Side-chain changes in a minibinder for a Xanthobacter response regulator

The starting design is a helical, 63-residue minibinder that rests two helices against a response regulator receiver protein from Xanthobacter. All structures here are modeled, so every effect on binding is a prediction rather than a measurement.

Target: MIVSNEAPGFVVHVVDDDPAVCNSLKFALEVDGFNVRTYAGSADVLAAELSHGGCMIVDYNLPGLNGLDLLRELDRRDVHLPAFLITSNPALHVRSRATAQGVAIIEKPLLGNQLSEAVRDSFARSGRC

Starting binder: MSPRIRRLLREVKELGKNHEDYKSRVDRFAAHVREQAEKGMSEELEQAIIMVLEKMIEKIENN

Predicted starting complex, target first:
């Protein structure tokens, strides 16, 4: 059915406790044509109803659950969105946890089209599922 | 506001004058940058703003 392609949207969920950073990342992704929702912390994400066919961009340092703990909790709730952890100079244990959880790390500072390419690749894969 | 951000803002606003579909977005982002400059910007925020401005310039120039 041709019309069914119009119902579900790909949403990029950006989680960062600095609203100015969230707004900046939202602008960047909207330039590439993505729909973006922003969240100030783990509580806001866990209270939200996350849609299919999206991805998550999560800062490691969040109030409440840190970014990896948040992603683990979402997995426990059967929310399985591709996720990218944004962090500066991650310690070895953070890298090890991200790898074990299947979460890609994007190190700050965000350079070039690094974020957009990761999201674009995630979008391409979700359009086939 | 750093000199690099000021230059990029000037460039993106000039490009936006000739691209109606980007002008509103450019104006809103410029307002965002000005507001944050008044409050003081962390290095992390400055890098994010630079990334956005460079992306906007590239997108406008390639259309």
């Amino acid at each position: 059915m041709i019309v069914s392609n119009e119902a579900p949207g790909f949403v990029v969920h950006v989680v960062d406790d600095d609203p100015a950073v969230c707004n900046s990342l939202k602008f960047a992704l909207e330039v590439d044509g993505f729909n973006v929702r922003t969240y100030a912390g783990s509580a806001d994400v866990l209270a939200a109803e996350l849609s299919h066919g999206g991805c998550m961009i999560v800062d490691y340092n969040l109030p409440g659950l840190n970014g990896l703990d948040l992603l683990r909790e979402l997995d426990r709730r059967d929310v399985h969105l591709p996720a990218f952890l944004i962090t500066s100079n991650p310690a070895l244990h953070v890298r090890s946890r991200a790898t074990a959880q299947g979460v890609a790390i994007i190190e700050k500072p965000l350079l070039g089209n690094q974020l957009s390419e990761a999201v674009r690749d995630s979008f391409a894969r979700s359009g086939r599922c | 506001m750093s000199p690099r951000i000021r230059r990029l803002l000037r460039e993106v606003k000039e490009l936006g004058k000739n691209h109606e579909d980007y002008k509103s977005r450019v104006d809103r982002f410029a307002a965002h940058v000005r507001e944050q400059a008044e409050k003081g910007m962390s290095e992390e925020l400055e890098q994010a703003i630079i990334m956005v401005l460079e992306k906007m310039i590239e997108k406008i120039e390639n259309n």

The binder's second helix lays Arg25, Arg28, Phe29, His32 and Gln36 along a target helix, between Ala20 and Phe27. Its third helix touches that helix and a loop around target Leu110, with salt bridges from binder Glu44 to target Lys108 and from binder Lys55 to target Asp32. Each mutant is compared with the template, the best design so far.

Modeling suggests that with Asp21Gln/Ala48Thr/Met51Phe the binder gains affinity. In its third helix, Ala48 only grazes target Ser24, whereas Thr48 packs against target Leu25. Met51 touches only target Leu110, while the broader Phe51 ring also reaches Leu111 and Leu115. Binder position 21 makes no steady contact either way, and binder Lys55 loses a hydrogen bond to target Asn113. Fuller hydrophobic packing probably explains the gain, though no mutation is tested alone. This mutant becomes the template.

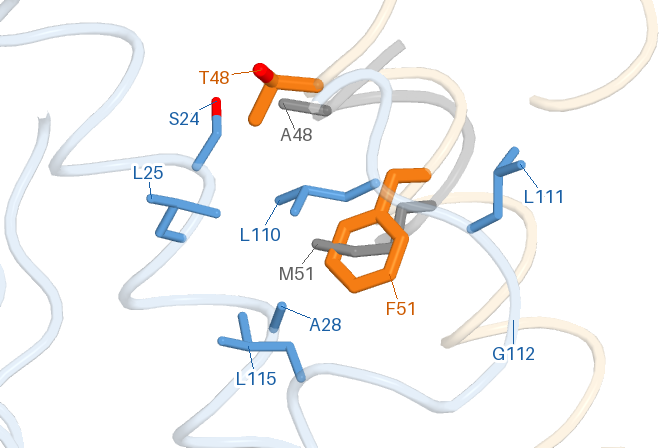
Met51Phe and Ala48Thr near target Leu25, Leu110, Leu111 and Leu115, with old side chains gray, new ones orange and target residues blue. Dashes in these pictures mark polar contacts in a single prediction; the text counts only contacts that most of the models share.

The Phe29Gly/Gln36Leu mutant is predicted to bind far more weakly than the template, and no reliable complex emerges. Binder Phe29 normally covers target Ser24 and Phe27, and binder Gln36 touches target Ala20. Glycine removes the ring and tends to destabilize helices, making it the likelier cause.

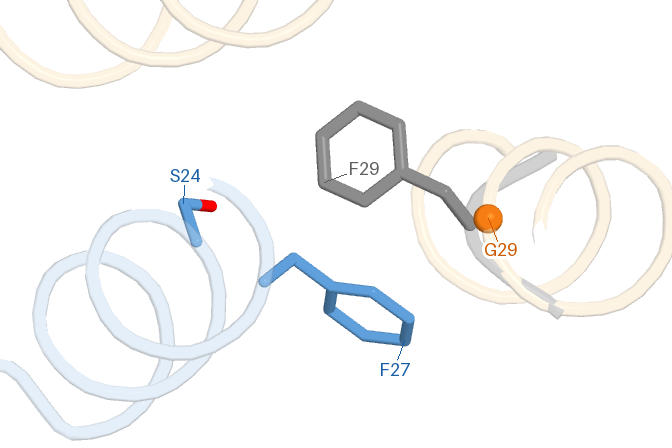
Phe29Gly beside target Ser24 and Phe27, with the mutant laid onto the template's pose.

Against the template, Glu44Leu/Thr48Trp/Lys59Val is expected to bind far worse, with its placement uncertain. Leucine cannot keep the salt bridge from binder Glu44 to target Lys108, although it removes a charge close to the target's acidic Asp16 and Asp59. Tryptophan may crowd target Leu25, and valine may fall short of target Val31, which binder Lys59 touches.

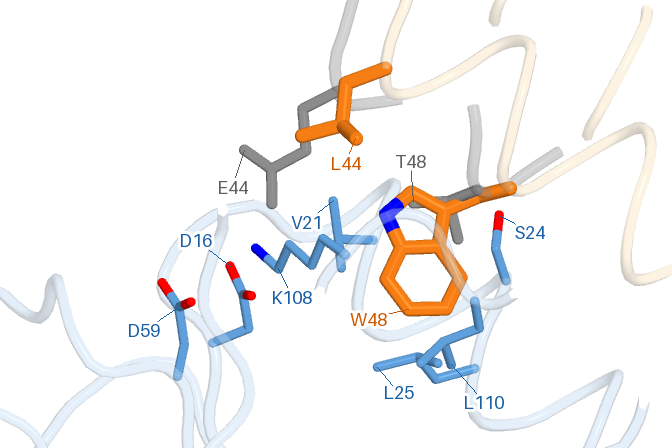
Thr48Trp and Glu44Leu near target Leu25, Lys108, Asp16 and Asp59.

For Arg25Tyr/Thr48Phe/Lys55Ile, the computed effect is roughly neutral. Binder Tyr25 keeps the arginine's contacts with target Phe27, Glu30 and Val31 and adds a hydrogen bond to the Phe27 backbone. Binder Phe48 reaches beyond target Leu25 to Val21, Lys108 and Leu110, and binder Gln21 and Tyr22 now meet target Met1 and Ile2. However, binder Ile55 gives up the lysine's salt bridge to target Asp32 and hydrogen bond to Ser116. Gains and losses may cancel, and the template stays.

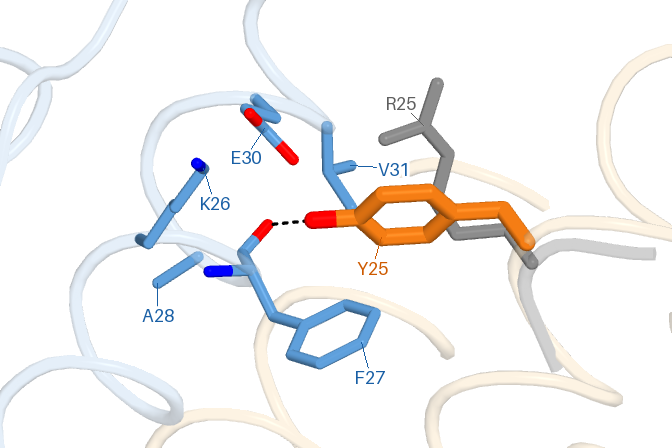
Arg25Tyr beside target Phe27, Glu30 and Val31.

If Leu45Met/Gln47Glu is introduced, the target is predicted to find the binder a much looser partner. The model cannot place it with confidence. In the template, binder Leu45 packs on target Ala20 and Val21, and binder Gln47 on target Pro109. Flexible methionine may fit less snugly, and glutamate brings a charge beside a nonpolar ring.

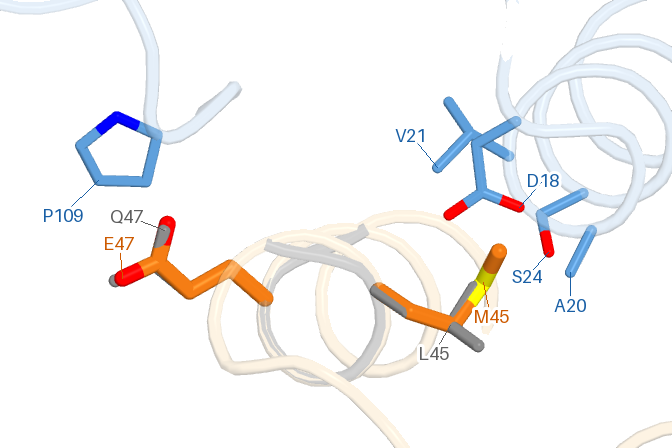
Leu45Met and Gln47Glu near target Ala20, Val21 and Pro109, overlaid on the template's pose.

Evaluating His32Asn/Ile49Val/Phe51Gln suggests much poorer binding, with no dependable pose. Binder His32 hydrogen-bonds to target Asn23 and Ser24, which the shorter asparagine may not manage, and Gln51 offers a polar amide to the target's leucine cluster. Binder Ile49 only brushes target Ser24, so its change probably matters less.

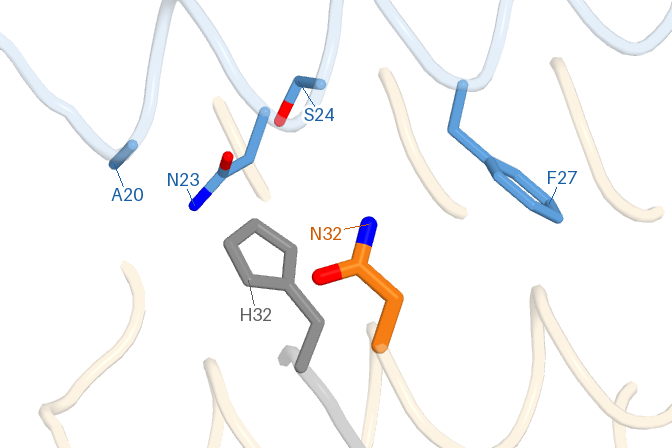
His32Asn beside target Ala20, Asn23, Ser24 and Phe27.

With Arg25Lys/Thr48Ala/Phe51Met, the modeled binder loses affinity. Binder positions 48 and 51 revert to their original residues and sparser contacts, giving up target Leu25, Leu111 and Leu115. Binder Lys25 keeps target Phe27 but loses Glu30 and Val31. All three sites pack less, which plausibly accounts for the decline.

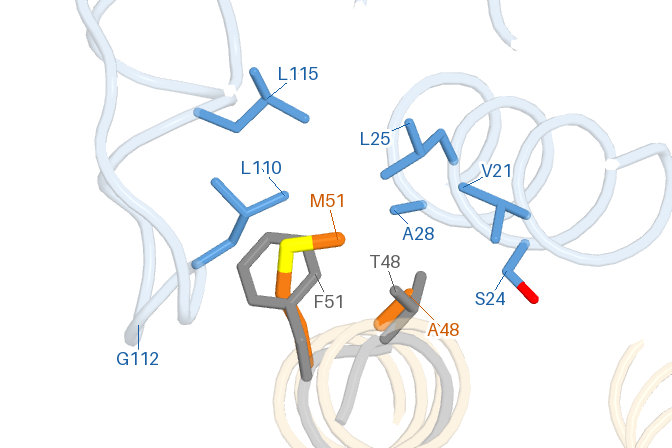
Phe51Met and Thr48Ala near target Leu25, Leu110 and Leu115.

The Arg25Phe/Leu45Lys/Asn62Phe mutant is predicted to bind far more weakly, and its position is unresolved. Binder Asn62 has no steady contact to lose, and an aromatic residue has already been accommodated at binder position 25. Suspicion therefore falls on Lys45, which replaces the leucine against the target's nonpolar Ala20 and Val21.

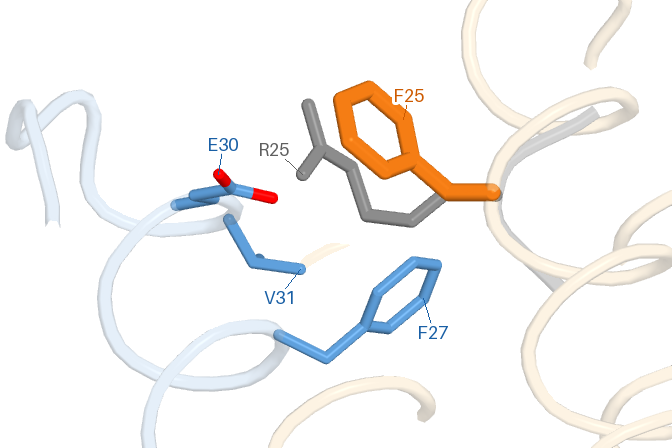
Arg25Phe beside target Phe27, Glu30 and Val31.

Relative to the template, Phe29Met/Leu45Val is expected to bind far worse, without a trustworthy pose. Both mutations preserve hydrophobicity but alter shape. Methionine lacks the flat ring that meets target Phe27, and valine has less reach toward target Ala20 and Val21, so hydrophobicity alone appears insufficient.

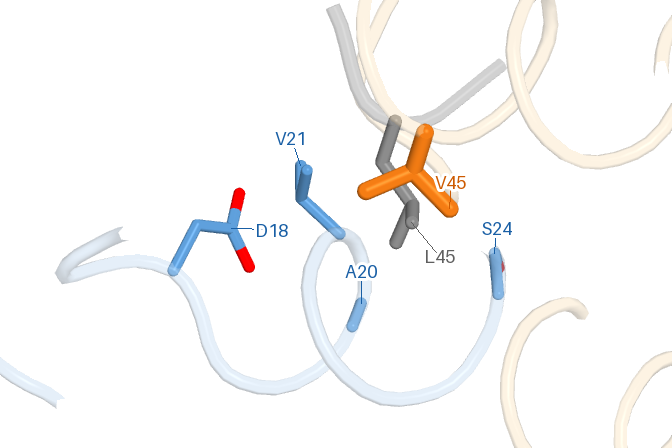
Leu45Val beside target Ala20 and Val21.

The computed effect of Arg25Ala/Phe51Leu/Met56Ile is unfavorable. Binder Ala25 loses all of the arginine's steady contacts, and binder Leu51 retains only target Leu110 of the three leucines. Binder Ile56, like the methionine, just skims target Val31. Reduced packing at positions 25 and 51 is the likely explanation.

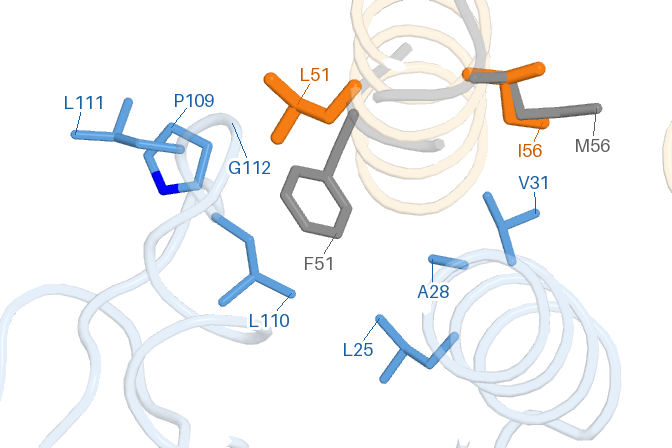
Phe51Leu and Met56Ile near target Leu110, Leu111 and Val31.

Introducing Leu45Arg/Val52Ala/Asn63Asp is predicted to make the binder a looser partner. Binder Arg45 forms a salt bridge with target Asp18 but lets go of Val21, while binder Ala52 trades target Ala28 for Phe27. Binder position 63 stays out of contact. Binder Met56 gains packing on target Phe27 and Val31, but binder Arg28 leaves Phe27 and binder His32 loses its bond to target Ser24. The new salt bridge apparently cannot repay these losses.

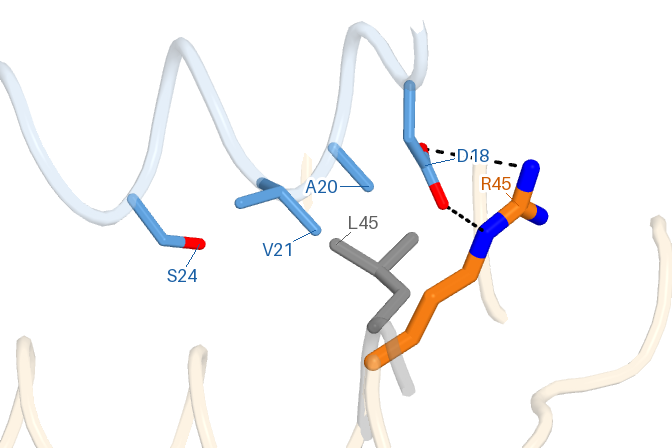
Leu45Arg beside target Asp18, Ala20 and Val21.

Modeling Gln47Ser/Lys55Met/Lys59Gln suggests poorer binding and leaves the pose in doubt. Methionine cannot reproduce the polar links from binder Lys55 to target Asp32 and Ser116, and here there may be no added packing to compensate. The other two mutations shorten side chains that touch target Pro109 and Val31.

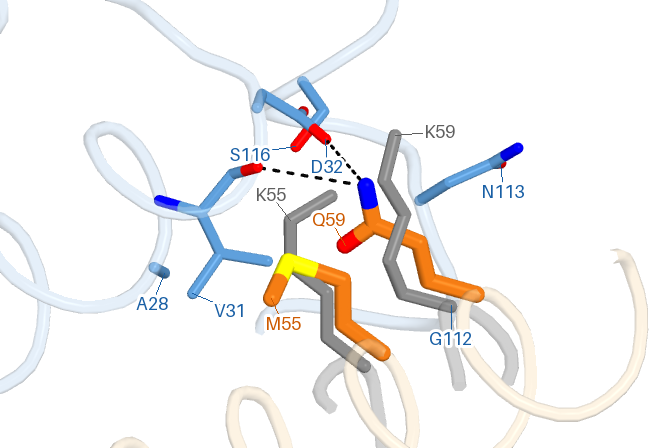
Lys55Met and Lys59Gln near target Val31, Asp32 and Ser116.

With Gln36Leu/Thr48Asp/Phe51Trp, the binder is predicted to lose affinity, and no arrangement is convincing. Aspartate puts a charge where binder Thr48 meets target Leu25, and tryptophan may be too bulky for the site around target Leu110. The effect of binder Leu36, replacing the contact with target Ala20, cannot be separated from these.

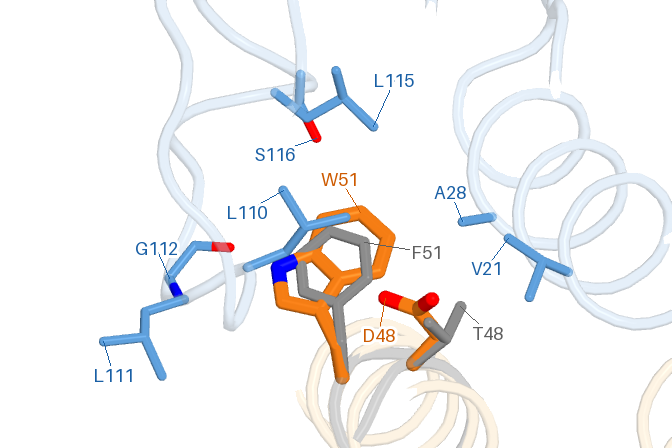
Phe51Trp and Thr48Asp near target Val21, Leu110 and Leu115, superposed on the template's pose.

The Gln36Arg/Glu44Gln mutant is expected to bind far more weakly, with no settled pose. Binder Gln44 keeps the size of glutamate but lacks its charge, suggesting that pairing with target Lys108 outweighs repulsion from Asp16 and Asp59. Alternatively, binder Arg36 may fit poorly beside target Ala20.

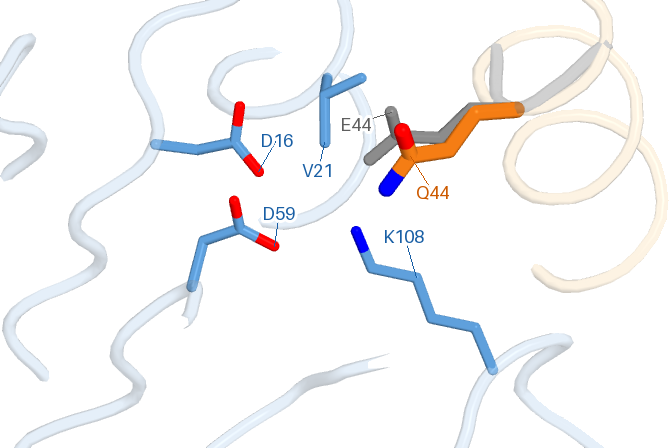
Glu44Gln near target Lys108, Asp16 and Asp59, with the mutant placed on the template's pose.

Compared with the template, Leu45Val/Thr48Asn binds far worse in the model, which finds no reliable placement. Valine again shortens the side chain facing target Ala20 and Val21, and asparagine removes the threonine methyl group near target Leu25. Both changes probably erode nonpolar packing.

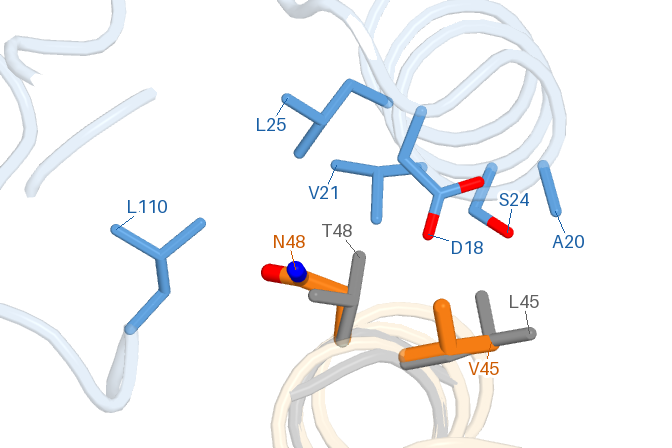
Thr48Asn and Leu45Val near target Ala20, Val21 and Leu25, laid onto the template's pose.

The computed effect of Arg25Leu/Glu54Arg is strongly favorable. Binder Leu25 keeps target Phe27, Glu30 and Val31 and adds Ile2. Nearby, binder Gln21 gains target Met1, and binder Tyr22 gains target Ile2 and Val31. Leucine plausibly suits this largely nonpolar patch better than charged arginine does. Binder position 54 has no steady contact before or after, although its charge reversal could still contribute. This mutant becomes the template.

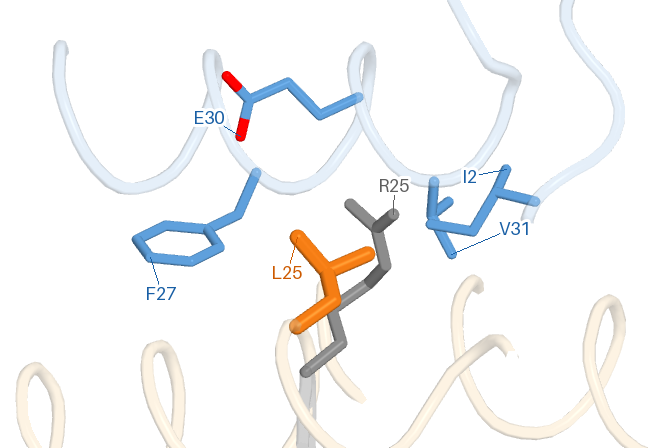
Arg25Leu beside target Ile2, Phe27, Glu30 and Val31.

The best design overall thus carries Asp21Gln/Arg25Leu/Ala48Thr/Met51Phe/Glu54Arg. It has a confidently modeled interface and is predicted to bind far better than the starting design.

Final binder: MSPRIRRLLREVKELGKNHEQYKSLVDRFAAHVREQAEKGMSEELEQTIIFVLRKMIEKIENN

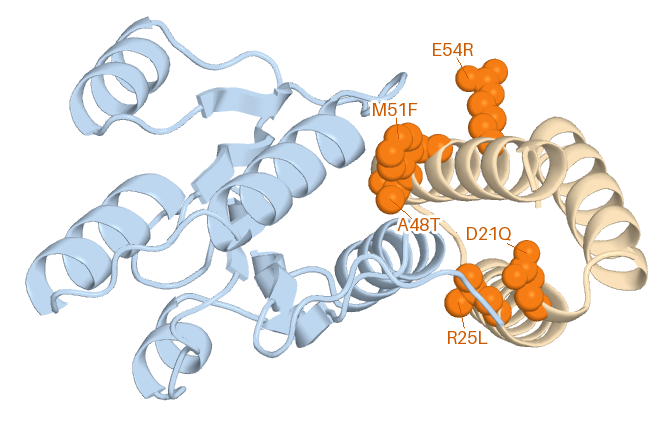
The whole final complex, with the target pale blue, the binder pale orange and side chains that differ from the start as orange spheres.

For this target, the predictions favor well-fitted nonpolar side chains on the binder: Leu25 against target Ile2, Phe27 and Val31; Phe29 against target Ser24 and Phe27; Leu45 against target Ala20 and Val21; Val52 against target Ala28; and Phe51 against target Leu110 and Leu115. Binder position 48 needs some nonpolar surface for target Leu25, which threonine supplies and phenylalanine may too. The favored polar anchors are binder His32 for target Asn23 and Ser24, binder Glu44 for target Lys108, and binder Lys55 for target Asp32 and Ser116.

The predictions argue against replacing binder Phe29, Leu45 or Phe51, even with other hydrophobic residues, putting aspartate or asparagine at position 48, trimming position 25 to alanine, or dropping a polar anchor without compensation. Because the mutations come in groups, each single-position preference remains an inference.